Researcher: The target is YodB from Actinomycetes: MTIQRPRPGAADGADDRGRPSTTLVSTTQKASDGHPIEACPSFVAAMSIIGQRWSGLIIQALAKGCASFTDISHFAENLSDASLSRRLKQLESEGLIIRTVSQERPVKVRYDLTDAGRALAPVLNDITDWGERFVRHGDVTPPTRRSHRS

The starting design is a 64-residue minibinder: SPEEPIIQYTEKNIKDLKEIKAQGDKKKTKEVKENLMAVLYYLLTDGLVKKEKVEEFMKIVKAI

Here is the predicted structure of the unmutated complex.
Amino acid sequence: MTIQRPRPGAADGADDRGRPSTTLVSTTQKASDGHPIEACPSFVAAMSIIGQRWSGLIIQALAKGCASFTDISHFAENLSDASLSRRLKQLESEGLIIRTVSQERPVKVRYDLTDAGRALAPVLNDITDWGERFVRHGDVTPPTRRSHRS
Amino acid sequence: SPEEPIIQYTEKNIKDLKEIKAQGDKKKTKEVKENLMAVLYYLLTDGLVKKEKVEEFMKIVKAI
């Protein structure tokens, strides 16, 4: 059986073809220098990826050398196998990981970070450092354990 | 049918898993079972194999 079709990461500096320039909303609140105060589209998009439950932990697992489904599952103990598989597929479709399925038997599945996925590791480390500094010391109260919404 | 090579590959891996279990290698059994389930979850969403057939395979693998 042939290898699954690879999905190269879209993060190699390529942008959506023909995407129009962002139109600024001139009726919004403005900063003191006259520029509109509005959410950066790139920031919003990045947070939609990073803010999904388990995505950061999976990327951290891969950055620390996990490569198999089993390794990632052990790293993220409270994540069901079904949910892990769905999240891995989503991360692959987003261009953050590459999934390789062996042609040999018995089947082996391996996960690797793309360049875009690897670039998130230091960002997640900074998030971790923030959590150690402010959440662990009680300055910020984390939410109660969240249920995953489908 | 275009799904037939994928079905045959899956059946061969199920046979491999049963053989490994019969050999008593619990660690390898768990590893292969998890890898095969990862393949099946992927197939569940890509439409290359009928959903009912993929679910049938998943029940078989889970029971091993």

How does it sit?

Modeller: Every structure and binding outcome here is computed, and none is measured. The binder uses two helices. On the first, Tyr9, Lys12, Asn13, Asp16 and Ile20 meet the target loop running from Ser102 to Lys108. On the second, Val32, Asn35 and Leu36 touch the same loop, while Glu34, Ala38, Tyr41, Tyr42 and Thr45 reach the target's helices around Phe69, Ser85 and Lys89.

Researcher: Is the lysine 50 to serine variant predicted to bind more tightly than the starting design?

Modeller: No, about as tightly. Binder position 50 lies in a loop, and neither side chain makes steady contact with the target. Lys50 stays.

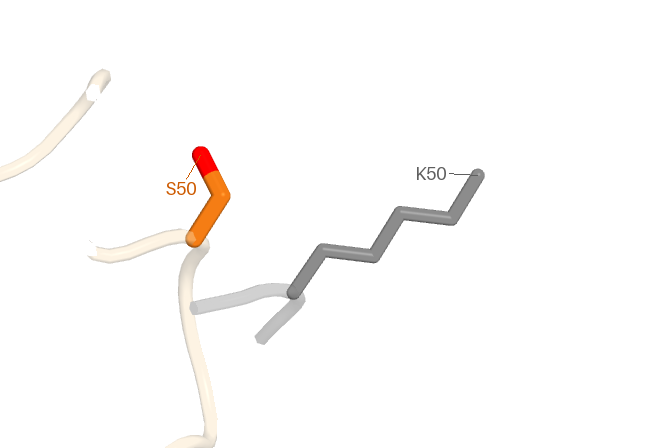
Lysine 50 to serine, with the old side chain gray and the new one orange; target residues, blue in these close-ups, are too distant to be drawn. Dashes in these pictures mark polar contacts in a single prediction; the text follows the consensus of the predictions, so the two can differ.

Researcher: Does asparagine 13 to tryptophan improve or worsen predicted binding?

Modeller: Neither; it looks neutral. Asn13 hydrogen-bonds to the backbone of the target's Val107. Tryptophan gives up that bond but lies against both Val101 and Val107, while the binder's Tyr9 loses its bond to Ser102 and Lys12 leaves Arg105. The added packing may offset these losses. Asn13 stays.

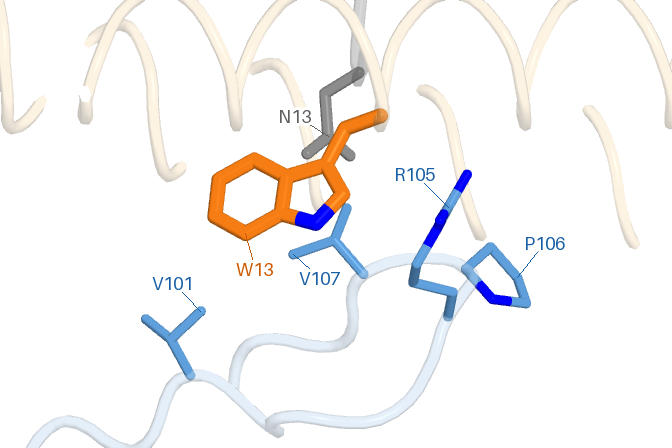
Asparagine 13 to tryptophan, beside target Val101, Arg105, Pro106 and Val107.

Researcher: Tell me whether asparagine 13 to valine leaves predicted binding better or worse.

Modeller: Far worse, and the binder has no reliable placement. Valine cannot make asparagine's hydrogen bond, and it probably lacks the reach to compensate as tryptophan seems to. It is not kept.

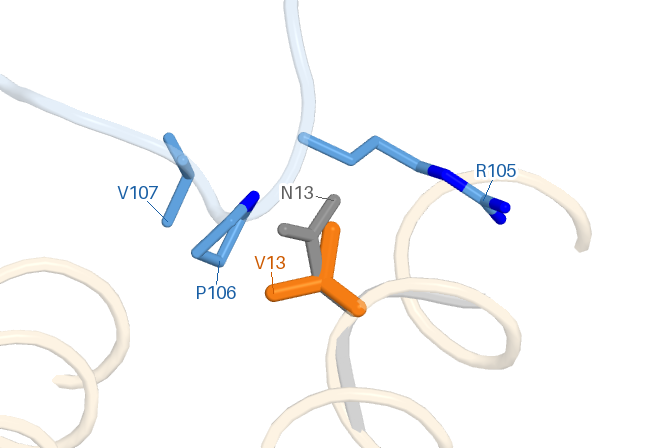
Asparagine 13 to valine, overlaid on the earlier pose near target Arg105, Pro106 and Val107.

Researcher: Would one expect the leucine 36 to glutamate variant to bind less well?

Modeller: Yes, weaker binding is expected, with the docking left uncertain. Leu36, on the second helix, rests against the target's Val107. Putting a charge against that nonpolar side chain is probably costly, so leucine stays.

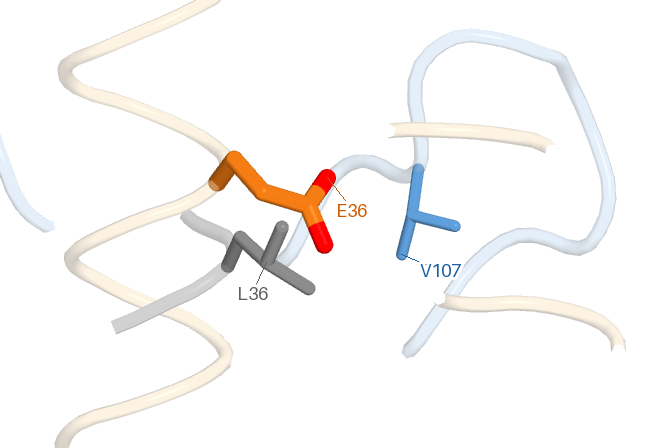
Leucine 36 to glutamate, next to target Val107.

Researcher: Is the tyrosine 42 to tryptophan variant modelled as binding more tightly?

Modeller: No, about equally. Tyr42 lies against the target's Lys89 and Arg99 and hydrogen-bonds to Glu92. Tryptophan loses the bond but touches all three, plus Leu88. Either aromatic ring seems to suit these long side chains. Tyr42 stays.

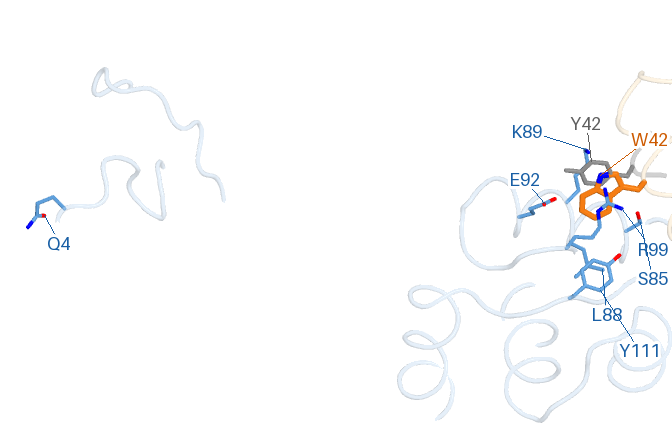
Tyrosine 42 to tryptophan, among target Leu88, Lys89, Glu92 and Arg99.

Researcher: Do asparagine 35 to aspartate and threonine 45 to valine together improve or worsen predicted binding?

Modeller: They improve it, and this becomes the running best. Asp35 loses asparagine's bond to the target's Val107 backbone but still touches Val107 and Lys108, and adds Val109. Val45 trades threonine's hydrogen bond to Lys89 for packing against Arg86 and Lys89. The binder's Tyr42 loses its Glu92 bond and gains a backbone bond to Ser85. An acid may suit the positively charged loop, and valine the hydrocarbon stems of arginine and lysine, but neither replacement can be credited alone.

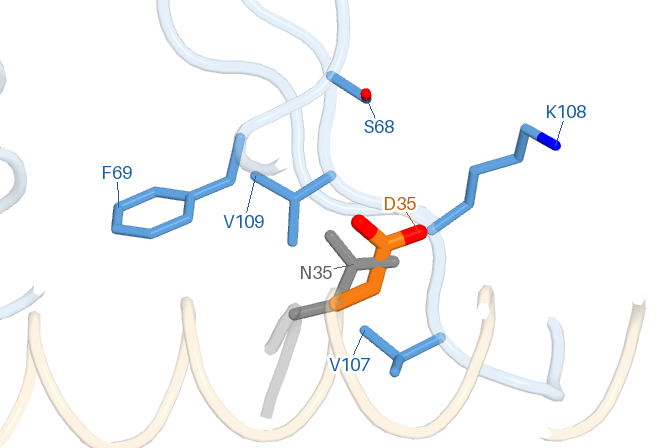
Asparagine 35 to aspartate, near target Phe69, Val107, Lys108 and Val109.

Researcher: Does aspartate 46 to glutamate leave predicted binding better or worse than the running best?

Modeller: Worse. Asp46, on the second helix, only grazes the target's Lys89. The longer glutamate forms salt bridges with Lys89 and Arg5, while the binder's Tyr42 loses contact with Lys89. That loss may matter, but the contacts don't clearly explain the decline. Asp46 stays.

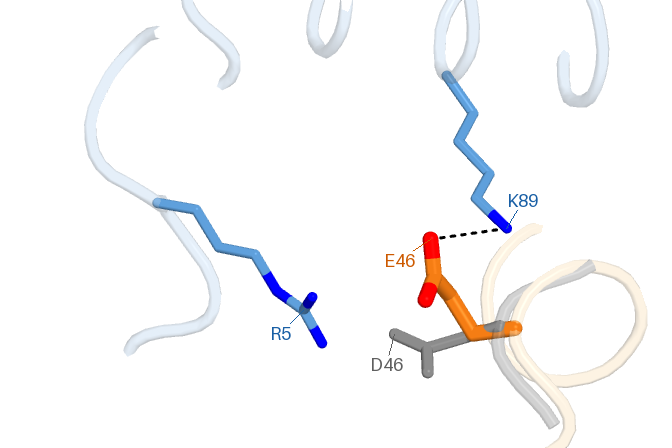
Aspartate 46 to glutamate, with target Arg5 and Lys89.

Researcher: Would one anticipate weaker binding from asparagine 13 to arginine with glutamate 34 to methionine?

Modeller: Yes, much weaker binding is predicted, and no dependable pose emerges. The pair removes Asn13's bond to the target's Val107 backbone and Glu34's bond to Thr70. Arginine would also bring positive charge near the target's Arg105. Either replacement could be responsible, and both are dropped.

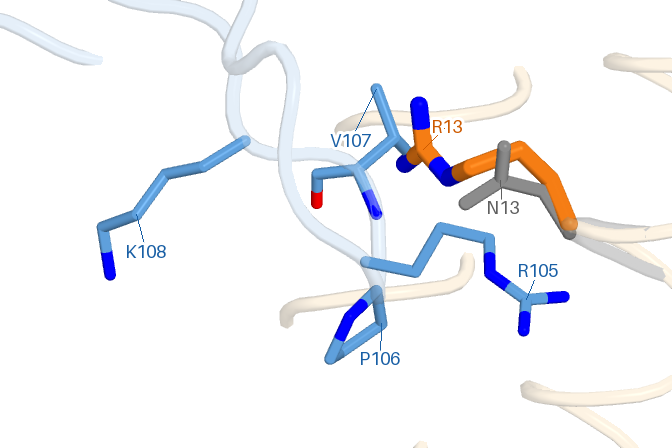
Asparagine 13 to arginine, overlaid on the earlier pose beside target Arg105, Val107 and Lys108.

Researcher: Is tyrosine 42 to glutamine with valine 45 to tryptophan predicted to bind more tightly than the running best?

Modeller: No, less tightly. Gln42 touches the target's Arg99 and bonds to the Ser85 backbone, and Trp45 touches Arg86, but both positions lose their packing on Lys89. Uncovering that lysine may be the cost. Neither is kept.

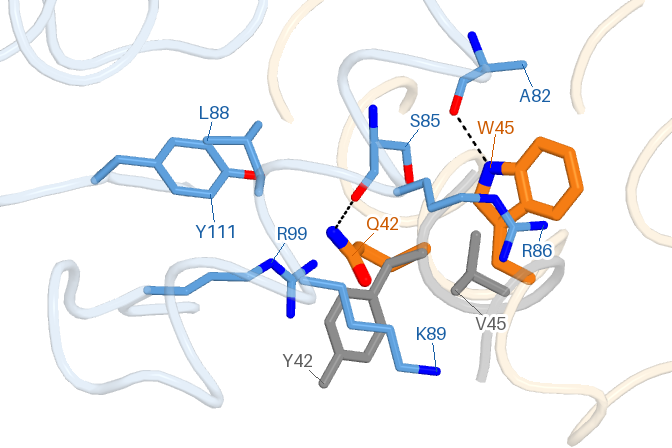
Tyrosine 42 to glutamine and valine 45 to tryptophan, around target Ser85, Arg86, Lys89 and Arg99.

Researcher: Does tyrosine 42 to glutamine with aspartate 46 to glutamate improve or worsen computed binding?

Modeller: It worsens it. Gln42 retains only the contact with the target's Arg99, and Glu46 forms a salt bridge with Lys89. Glu46 is unfavorable by itself too, so the lost ring's share is unclear. Both are dropped.

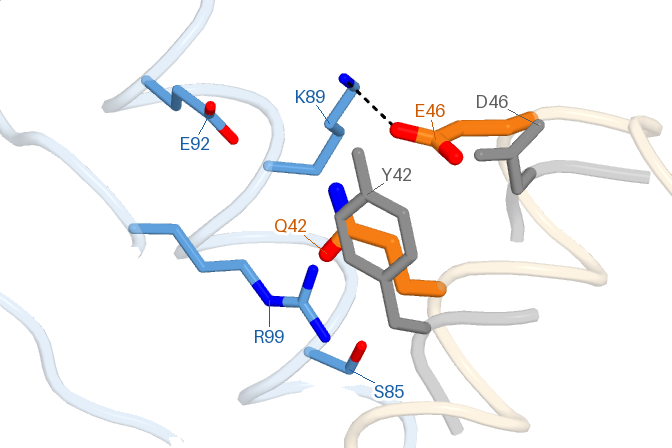
Tyrosine 42 to glutamine and aspartate 46 to glutamate, near target Ser85, Lys89 and Arg99.

Researcher: Tell me whether aspartate 16 to glutamine with leucine 36 to asparagine leaves predicted binding better or worse.

Modeller: Much worse, with no trustworthy docking. Gln16 lacks the charge for Asp16's salt bridge to the target's Arg105, and Asn36 puts a polar group where leucine meets Val107. Both plausibly loosen the hold on the loop, and neither stays.

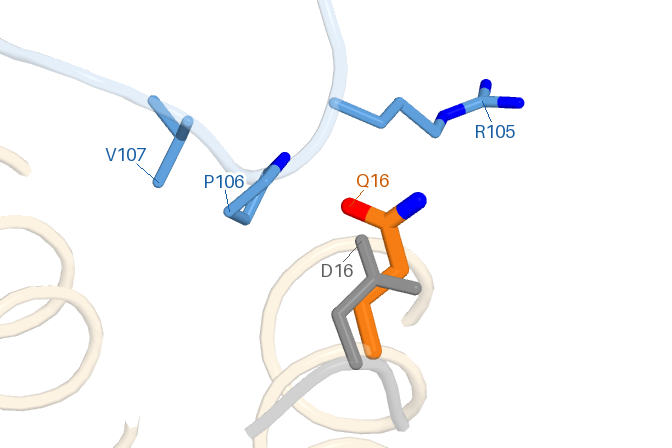
Aspartate 16 to glutamine, beside target Arg105, Pro106 and Val107.

Researcher: Would one expect aspartate 16 to serine, alone, to bind less well?

Modeller: Yes, far weaker binding is expected, and the pose is again uncertain. Serine is short and uncharged, so this single replacement suggests that the pairing with the target's Arg105 is an anchor. Asp16 stays.

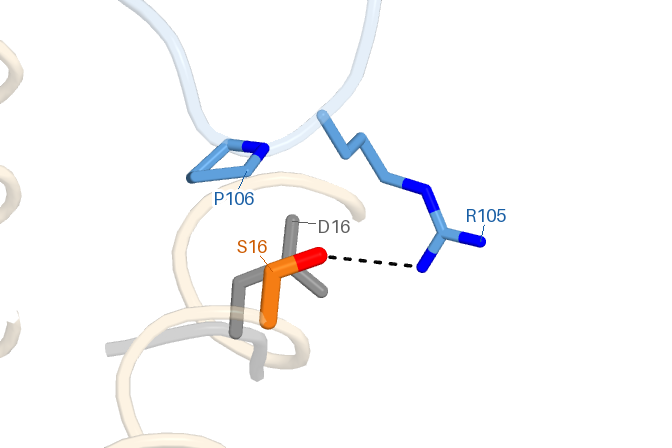
Aspartate 16 to serine, near target Arg105 and Pro106.

Researcher: Is tyrosine 9 to isoleucine with aspartate 16 to tryptophan predicted to bind more tightly?

Modeller: No, far less tightly, and the binder finds no convincing position. Isoleucine lacks the hydroxyl that Tyr9 offers the target loop's backbone, and tryptophan cannot form a salt bridge with Arg105. Losing Asp16 could suffice, so this says little about Ile9. Both are dropped.

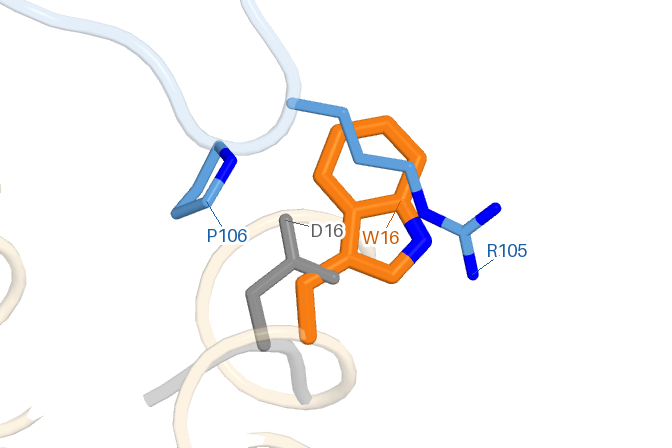
Aspartate 16 to tryptophan, next to target Arg105 and Pro106.

Researcher: Does valine 39 to tyrosine improve or worsen predicted binding?

Modeller: It improves it greatly, and joins Asp35 and Val45 in the running best. Val39, on the second helix, only brushes the target's Arg99, Val107 and Val109. Tyrosine lies against Val101, Val107 and Val109, apparently filling space over a nonpolar patch that valine hardly reaches. The binder's Tyr9 also gains a bond to the Glu104 backbone and contact with Arg105. The gain comes despite Ile20 leaving Pro106, Asp35 leaving Val109 and Tyr42 losing its Ser85 bond.

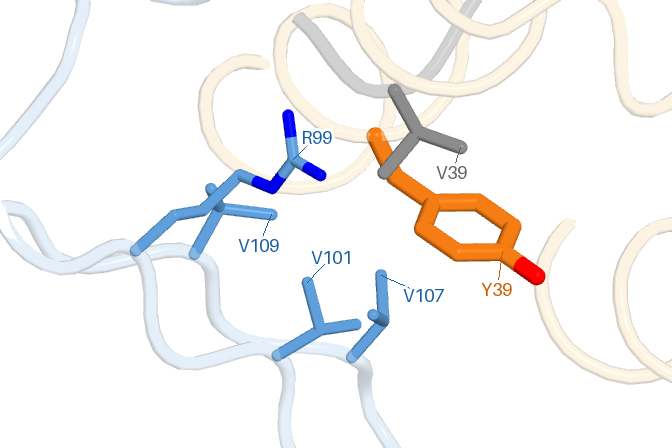
Valine 39 to tyrosine, among target Arg99, Val101, Val107 and Val109.

Researcher: Does lysine 12 to asparagine with aspartate 35 to serine leave modelled binding better or worse than that?

Modeller: Worse. Asn12 touches the target's Arg105 as lysine does, but Ser35 gives up Lys108 and merely skims Val107. The binder's Asn13 also loses Arg105, and Leu36 loses Val107. The hold on the loop seems to slacken, though the blame can't be divided. Neither is kept.

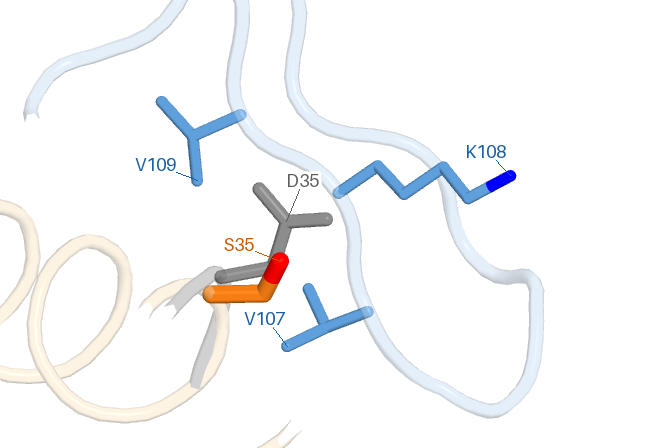
Aspartate 35 to serine, with target Val107, Lys108 and Val109.

Researcher: Would one anticipate weaker binding from tyrosine 9 to phenylalanine with valine 45 to aspartate?

Modeller: Yes, weaker binding is predicted. Phe9 touches the target's Gln103 and Val107, but loses Arg105 and, lacking a hydroxyl, the Glu104 backbone bond. Asp45 scarcely meets Ser85 and Lys89, whereas valine rests on both and on Arg86. The binder's Asn13 also leaves Arg105, and Lys12 sits close to that like charge. Either replacement may contribute, and both are dropped.

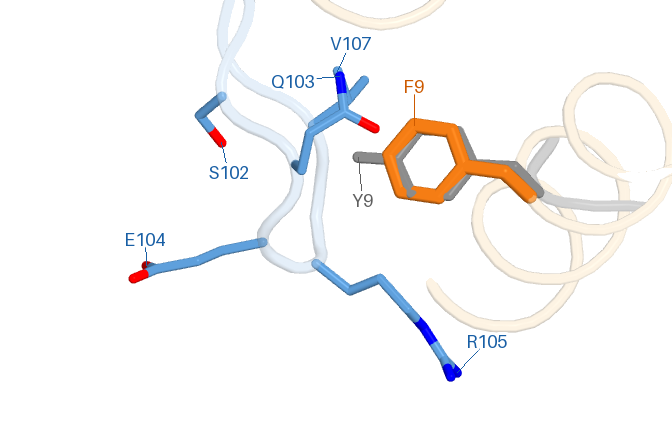
Tyrosine 9 to phenylalanine, beside target Gln103, Glu104, Arg105 and Val107.

Researcher: Is lysine 12 to arginine with glutamate 34 to aspartate predicted to bind more tightly?

Modeller: No, about as tightly. Arg12 still rests on the target's Arg105, with their positive charges close. Asp34 hydrogen-bonds to Thr70 where glutamate simply touches it, and the binder's Val45 gains a backbone bond to Lys89. These effects may be small or may cancel. The running best stands.

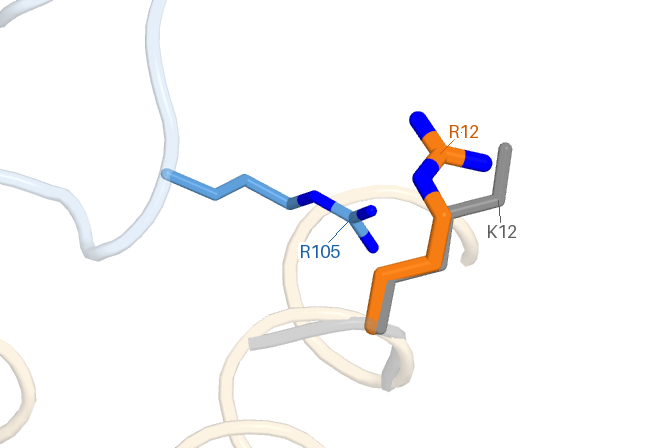
Lysine 12 to arginine, next to target Arg105.

Researcher: Does asparagine 13 to phenylalanine improve or worsen predicted binding?

Modeller: It worsens it sharply, leaving no reliable pose. Phenylalanine cannot replace the hydrogen bond to the target's Val107 backbone. Bulk alone is a poor explanation, since tryptophan is tolerated, though in a design without Tyr39. The contacts don't settle why the two differ. Asn13 stays.

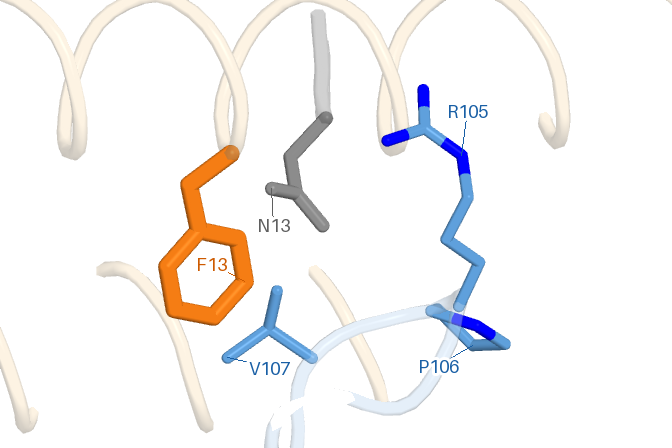
Asparagine 13 to phenylalanine, near target Arg105, Pro106 and Val107.

Researcher: Which design is best overall?

Modeller: The one with asparagine 35 to aspartate, valine 39 to tyrosine and threonine 45 to valine. It is predicted to bind far better than the start, with a confidently modelled interface: SPEEPIIQYTEKNIKDLKEIKAQGDKKKTKEVKEDLMAYLYYLLVDGLVKKEKVEEFMKIVKAI

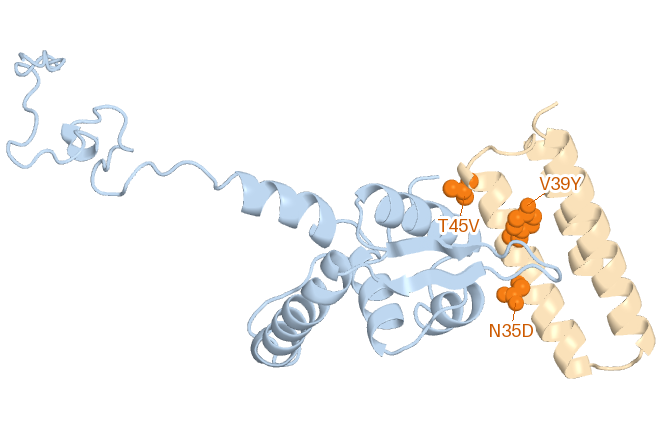
The final complex, with the target pale blue, the binder pale orange and the side chains that differ from the start as orange spheres.

Researcher: What does this target want from a binder?

Modeller: The predictions favor a close hold on its loop around Arg105 and Val107. On the binder, that means aspartate at 16 to pair with Arg105, asparagine at 13 to bond to the Val107 backbone and nonpolar leucine at 36. Above all, they reward tyrosine at 39, covering the target's Val101, Val107 and Val109.

They also favor an aromatic ring at 42 against the target's Arg99, alongside the binder's Tyr41 on the neighbouring helices. Tyr9, Asp35 and Val45 belong to the favored set, though their evidence comes only from paired replacements. Binder position 50 accepts serine, and 12 and 34 tolerate a conservative pair of replacements.

The predictions argue against removing the charge at 16, putting valine or phenylalanine at 13, or placing an acid at 36. They also disfavor lengthening Asp46 to glutamate, even though it brings new salt bridges: in the final design, aspartate already pairs with the target's Lys89 and Arg99.